# Design review: a minibinder against shikimate kinase

The target is shikimate kinase from the Terrabacteria group.

Target sequence: MSHLFYLVGAPGSGKRTVGKELSALTGAALLDNHLFNDPVFTAFGVDGVSPVPPELFDLAEEVRQVGLRALRLAPPTRSHILTNYLSRVEEGEEVVAELRALARERGAAFVPVWLECPLPELEARMKQPERRERLKLRDPLILRGLMERGGVMDAPADALVLDTARLDPHEAARRIVAFAGAVSGSA

Starting binder sequence: MKEVKEKGYTAKQVEKDGKIYYEVYDKDGEVVLSIPKKNLSYLSSYADLAGEIGDLFFDLIEALVKANK

The predicted pose of the binder on its target:
Amino acid sequence: MSHLFYLVGAPGSGKRTVGKELSALTGAALLDNHLFNDPVFTAFGVDGVSPVPPELFDLAEEVRQVGLRALRLAPPTRSHILTNYLSRVEEGEEVVAELRALARERGAAFVPVWLECPLPELEARMKQPERRERLKLRDPLILRGLMERGGVMDAPADALVLDTARLDPHEAARRIVAFAGAVSGSA
Amino acid sequence: MKEVKEKGYTAKQVEKDGKIYYEVYDKDGEVVLSIPKKNLSYLSSYADLAGEIGDLFFDLIEALVKANK
């Protein structure tokens, strides 16, 4: 049985890093959220100065849907890893429901994983040059603002919740693999 | 509907053709960001690329959403 892994967490929680380790362990294709956004935001030239029309976000969603269509065409034995930060205030339940349905269509097990990291650890990670560049979010005060105001959507009842301040990426990925085996075997 | 103002910018919830948007206006009343409510999950990705001004707009829109719940 193939898997559709969904890694959710705040910026700096380790989504990409854990995703890469999980991809290495399982062969699953990592479709990090930035793969869908970057063509659109880069082509537009998002720069913090130019006005941003609503069509830009519609285009980002279109690219995501194209990516999901390609995912549907993949061999049914191909596993995939998707990532997002889902803010509590925008209620990302529709995104989760869409991905559950996608997994069902493929005959894949849906494996929701919430990566938690205490705010002090996220702030410390932002100060490390190599981790800041990998995370793409560069200002700890911005991160604190995000977490204080909106936070991350609550984990679904069937999600694996991991504390990435206590787990290195390899161990986190191994726990995800073990969890995925349990989800697939519970039939 | 409540508005949120900070550092000369104003955030408002607006409806156009039955769709809800969160918009930020500058001091001259020009729209500098408009994001559909259905796509609000992209706000953090925008802010990540837009630097400090993107962070301000993120803060304004999040405060707006909370003020109007």

All structures and binding outcomes here are computed predictions, not measurements.

## 1. Lysine in place of Leu49

With lysine in place of Leu49, in the binder's first helix, the candidate comes out ahead of the starting design in the prediction. Leucine rests against the target's Phe41 and Val46. Lysine keeps those contacts and adds a hydrogen bond to target Thr42, probably because its long carbon chain stands in for leucine while its amine reaches a polar neighbour. This candidate becomes the template, the design on which further substitutions are made.

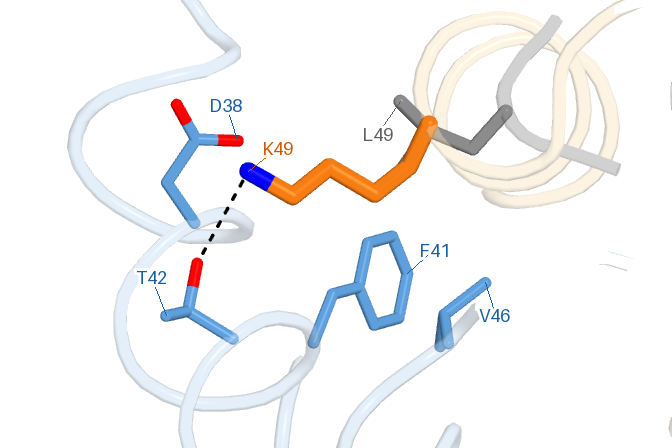
Lysine (orange) in place of binder Leu49 (gray), with target Asp38, Phe41, Thr42 and Val46 in blue. The close-ups each come from a single predicted structure, whose polar contacts are dashed; only those that persist from model to model count as bonds in the text.

## 2. Lysine in place of Ala50

Lysine in place of Ala50, the next binder position, makes the modelled interaction much weaker. Alanine only grazes the target loop from Val46 to Gly48, whereas lysine presses against both of those residues. Binder Lys49 gains a salt bridge to target Asp38 but loses Thr42 and Val46, which suggests that the added bulk displaces it. The template keeps alanine.

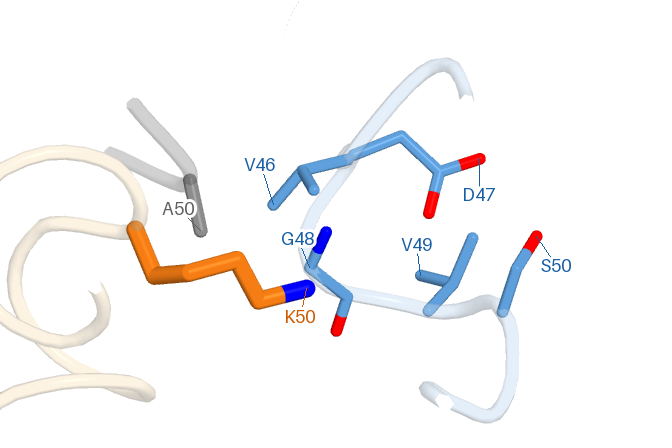
Lysine in place of binder Ala50, beside target Val46, Asp47 and Gly48.

## 3. Tryptophan in place of Lys37

A candidate with tryptophan in place of Lys37, in a binder loop, is far less likely to bind, by the model. The lysine forms a salt bridge with target Glu91, and with tryptophan the binder cannot be placed reliably. Either the lost charge or the bulky ring could be responsible. Lys37 stays.

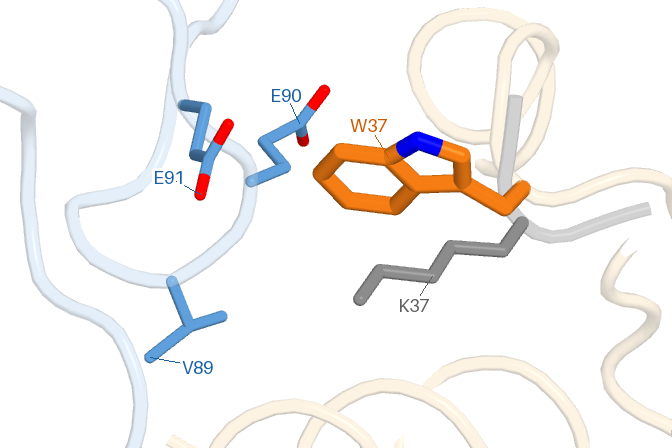
Tryptophan in place of binder Lys37, near target Val89, Glu90 and Glu91.

## 4. Aspartate in place of Glu52

Aspartate in place of Glu52, in the binder's second helix, leaves predicted binding about the same. Glutamate lies against target Lys136, while the shorter aspartate keeps the charge but only brushes Lys136 and Leu137. Close contact here seems to matter little, and the template is unchanged.

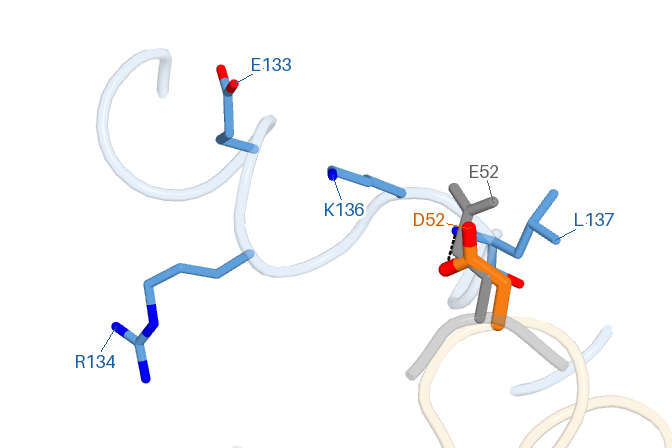
Aspartate in place of binder Glu52, with target Lys136 and Leu137.

## 5. Phenylalanine in place of Tyr42

Phenylalanine in place of Tyr42, in the binder's first helix, comes out level with the template in the prediction. Either ring sits against target Asn37, Phe57, Ala60 and Glu61. Removing the hydroxyl costs hydrogen bonds to Glu61, Arg64 and the nearby target backbone, so the ring's fit appears to count for more than those bonds. Tyrosine is retained.

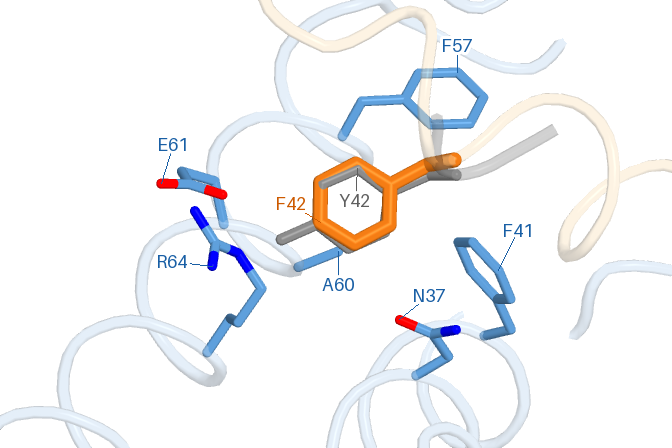
Phenylalanine in place of binder Tyr42, among target Asn37, Phe57, Ala60, Glu61 and Arg64.

## 6. Glutamine in place of Asn39

The modelled interaction is essentially unchanged by glutamine in place of Asn39, in the loop before the binder's first helix. Both amides touch target Phe57 and hydrogen-bond to Asp58. The longer glutamine also reaches target Glu61, while binder Lys38 loses its salt bridge to Asp58. These changes may offset each other, and the substitution is not carried forward.

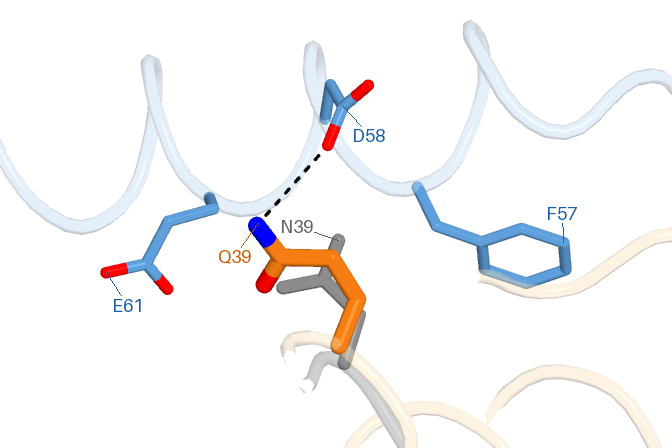
Glutamine in place of binder Asn39, with target Phe57, Asp58 and Glu61.

## 7. Glutamate in place of Leu43

Glutamate in place of Leu43, in the binder's first helix, is predicted to impair binding severely. Leucine makes only glancing contact with target Glu90, yet the candidate yields no dependable complex. A new negative charge might repel Glu90, or leucine might support the binder's own fold. The template keeps Leu43.

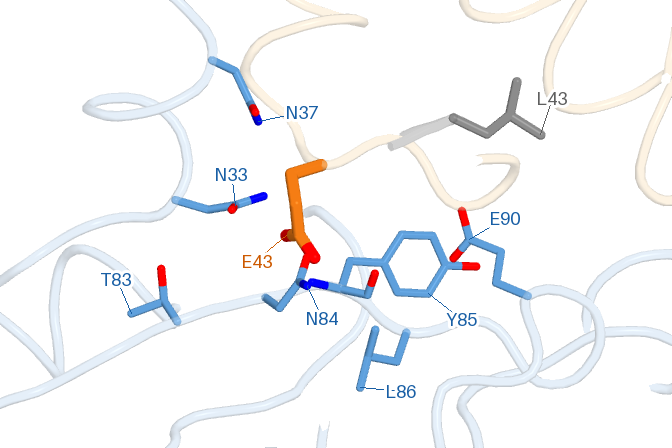
Glutamate in place of binder Leu43, overlaid on the template's pose near target Tyr85, Leu86 and Glu90.

## 8. Asparagine in place of Leu56

With asparagine in place of Leu56, in the binder's second helix, the candidate falls far behind in the prediction. Leucine has no consistent contact with the target, so the interface does not explain why the model can no longer settle on a binding position. Asparagine is polar and a poor helix former, and may destabilize the binder itself. Leucine stays.

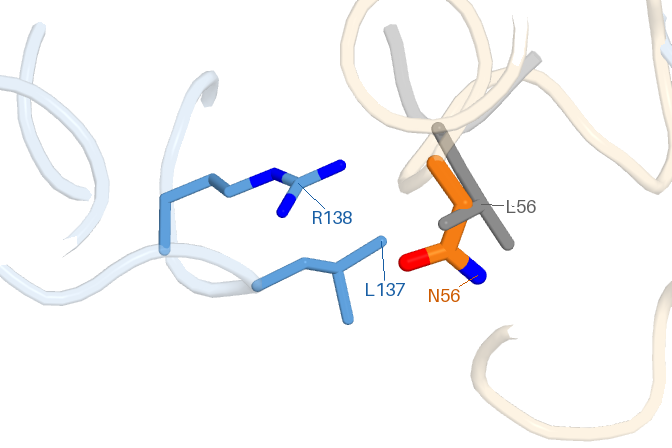
Asparagine in place of binder Leu56, overlaid on the template's pose near target Leu137 and Arg138.

## 9. Lysine in place of Tyr46

The modelled interaction gets much weaker with lysine in place of Tyr46, in the binder's first helix. Tyrosine nestles into a hydrophobic patch formed by target Phe41, Val46, Val52 and Phe57. With lysine, the binder's placement becomes uncertain. A flexible, charged chain is probably a poor replacement for a broad ring on this surface, and the substitution is dropped.

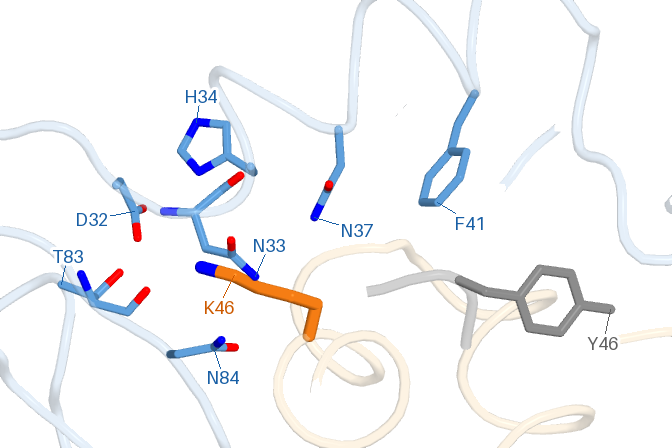
Lysine in place of binder Tyr46, overlaid on the template's pose near target Asn33, Asn37 and Phe41.

## 10. Arginine in place of Tyr42

Arginine in place of Tyr42 makes the binder less likely to bind, by the model. Arginine still touches target Phe57 and Ala60, hydrogen-bonds to Asn37 and forms a salt bridge with Glu61, but it brings a positive charge close to target Arg64. Repulsion and the missing aromatic ring plausibly outweigh the new bonds. The template keeps tyrosine.

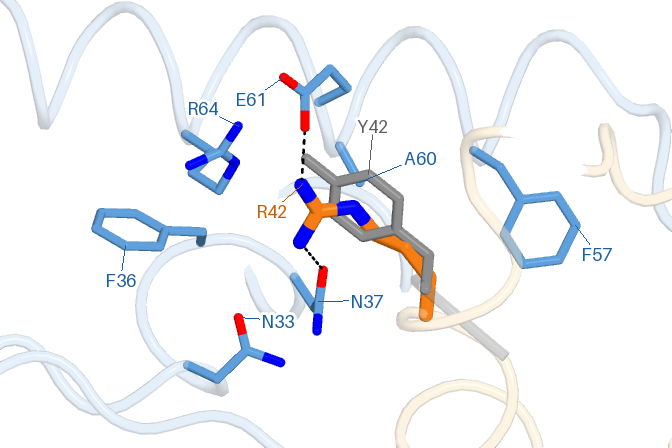
Arginine in place of binder Tyr42, among target Asn37, Phe57, Glu61 and Arg64.

## 11. Threonine in place of Tyr42

Threonine in place of binder Tyr42 comes out behind in the prediction. The short side chain touches target Asn37 but no longer reaches Phe57, Ala60 or Glu61. Taken with phenylalanine and arginine, this suggests that the site prefers an aromatic ring large enough to span it. Tyr42 remains.

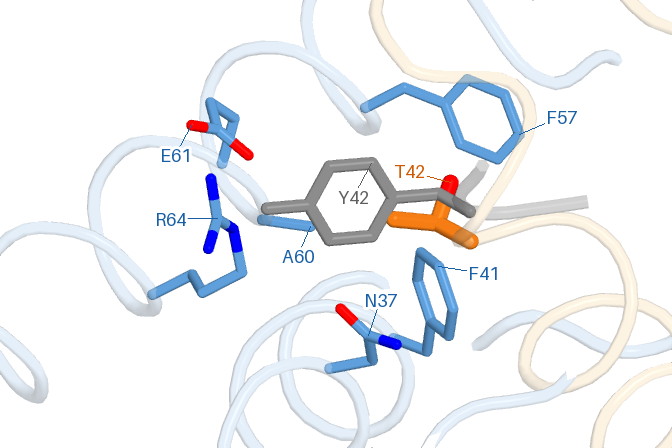
Threonine in place of binder Tyr42, with target Asn37, Phe57, Ala60 and Glu61.

## 12. Tyrosine in place of Glu62

Tyrosine in place of Glu62, in the binder's second helix, is predicted to improve binding. Glutamate hydrogen-bonds to target Ser87 and touches Val89. Tyrosine does the same, adds a hydrogen bond to target Glu90, and lies against Ser87, Leu146 and Gly150. The ring may help by bridging a target loop and helix. Elsewhere, binder Lys69 gains a hydrogen bond to the backbone of target Arg88, and binder Ser44 loses contact with target Tyr85. This candidate becomes the template.

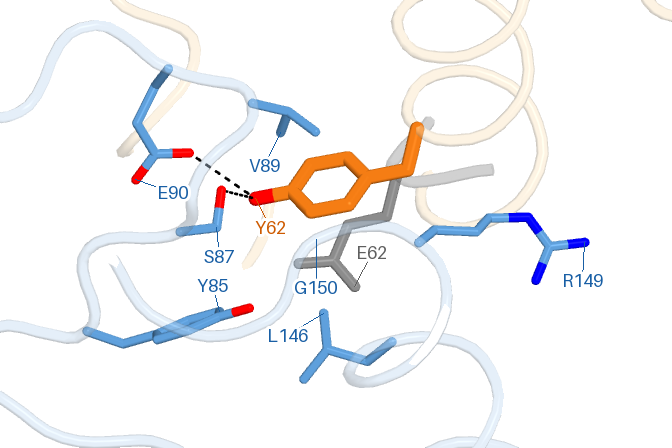
Tyrosine in place of binder Glu62, among target Ser87, Val89, Glu90, Leu146 and Gly150.

## 13. Valine in place of Ala63

With valine in place of Ala63, in the binder's second helix, the modelled interaction gets weaker. Alanine touches target Arg149, whereas valine meets Leu141. Although some contacts are gained elsewhere, binder Ser45 and Tyr46 lose their packing against target Asn37 and Phe41 respectively, and binder Tyr62 loses its hydrogen bond to Ser87. The branched side chain may shift how the whole binder sits. Alanine is retained.

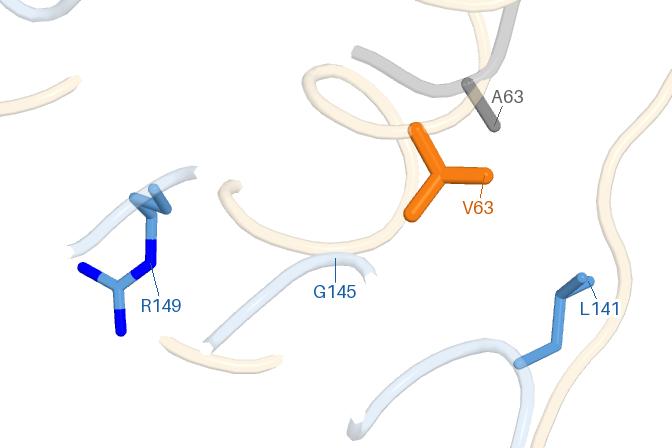
Valine in place of binder Ala63, beside target Leu141, Gly145 and Arg149.

## 14. Methionine in place of Asn39

Methionine in place of binder Asn39 is predicted to impair binding. Like glutamine, it touches target Phe57 and Glu61, but it lacks the hydrogen bond to Asp58 that both amides make. That difference is a likely cause, and new polar contacts from binder Ser45 and Asp48 apparently do not compensate. Asn39 stays.

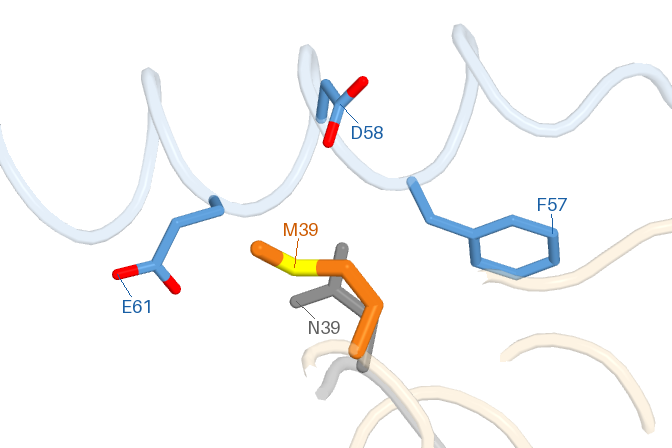
Methionine in place of binder Asn39, with target Phe57, Asp58 and Glu61.

## 15. Aspartate in place of Ser45

A candidate with aspartate in place of Ser45, in the binder's first helix, is about as likely to bind as the template, by the model. Both residues touch target Asn37 and Phe41 and hydrogen-bond to Asn37. Aspartate adds a hydrogen bond to target Asn33, perhaps balanced by binder Leu33 losing contact with target Phe57. The template keeps serine.

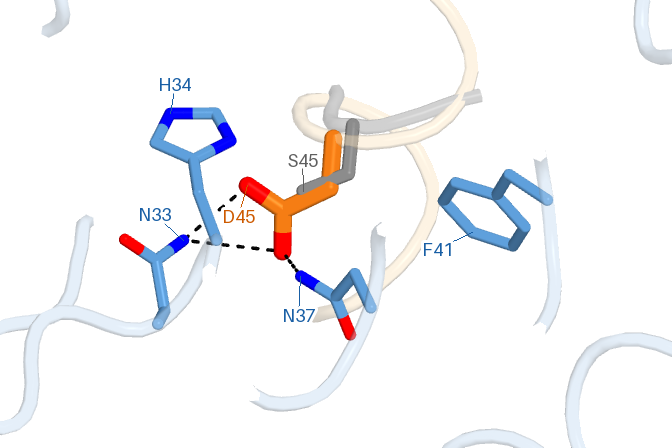
Aspartate in place of binder Ser45, near target Asn33, Asn37 and Phe41.

## 16. Glutamine in place of Phe58

Glutamine in place of Phe58, in the binder's second helix, makes the modelled interaction stronger. Both side chains lean on target Leu146. Binder Ser44 regains contact with target Tyr85, while binder Tyr62 loses its hydrogen bonds to target Ser87 and Glu90. These contacts do not clearly explain the gain. The substitution joins the template.

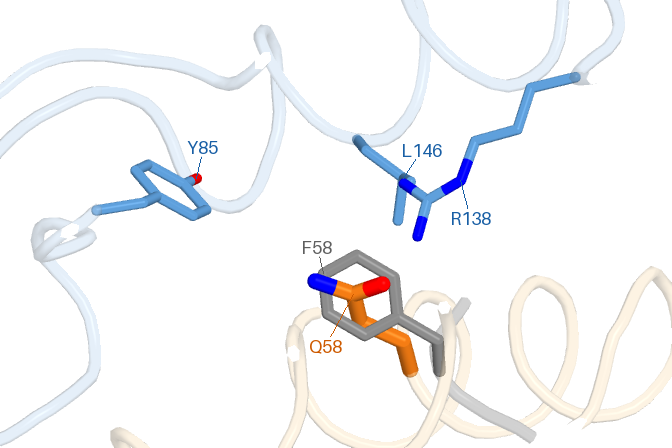
Glutamine in place of binder Phe58, with target Tyr85, Arg138 and Leu146.

## 17. Leucine in place of Glu52

Leucine in place of binder Glu52 comes out neither ahead nor behind in the prediction. In this template, neither residue keeps a consistent contact with the target. As with aspartate, the result suggests a tolerant position at the edge of the interface. Glutamate stays.

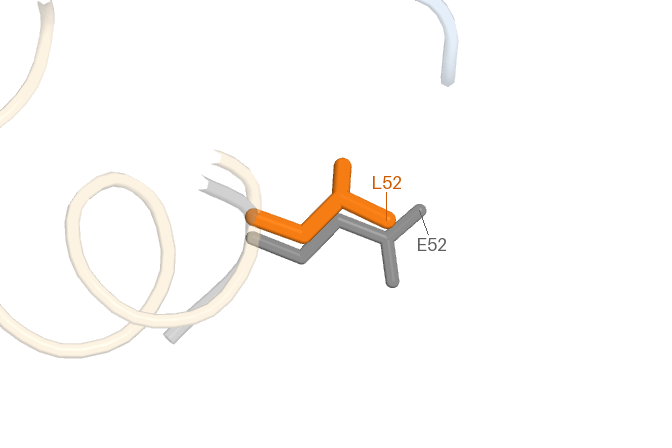
Leucine in place of binder Glu52, with no target residue near enough to show.

## The resulting design

The best design is candidate 16, which carries lysine in place of Leu49, glutamine in place of Phe58 and tyrosine in place of Glu62. It comes out far ahead of the starting design in the prediction, and its interface is modelled with confidence.

Final binder sequence: MKEVKEKGYTAKQVEKDGKIYYEVYDKDGEVVLSIPKKNLSYLSSYADKAGEIGDLFQDLIYALVKANK

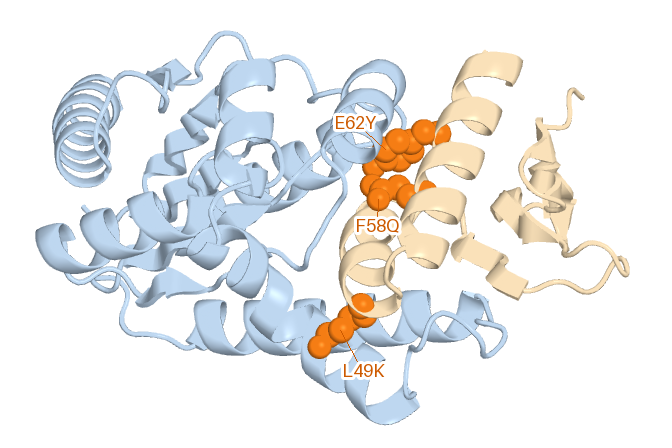
The final complex, with the target in pale blue, the binder in pale orange and binder Lys49, Gln58 and Tyr62 as orange spheres.

## What the predictions favor

The predictions favor a binder that covers the hydrophobic surface around target Phe41, Val46, Val52 and Phe57. Binder Tyr46 lies on this patch, and position 42 beside it does best with an aromatic ring, with or without a hydroxyl. Binder Val32 and Ser34 pair with the backbone of target Val52 in both the starting and final designs, though no substitution tests that strand.

Around the patch, the model favors side chains that combine packing with a polar tip. At binder position 39, that means an amide able to hydrogen-bond to target Asp58. At position 49 it means lysine, which in the final design covers target Phe41 and Val46 and forms a salt bridge with Asp38. On the binder's second helix, glutamine is preferred to phenylalanine at 58, and tyrosine to glutamate at 62. The tyrosine's fit between target Val89 and Leu146 probably matters more than its hydrogen bonds, which the final design lacks.

Binder position 52 tolerates aspartate or leucine, and position 45 accepts aspartate. The predictions argue against enlarging binder Ala50 or Ala63, giving up the rings at 42 and 46, or trading Lys37 for a bulky aromatic residue. They also favor keeping binder Leu43 and Leu56 hydrophobic, even though these residues have little or no contact with the target.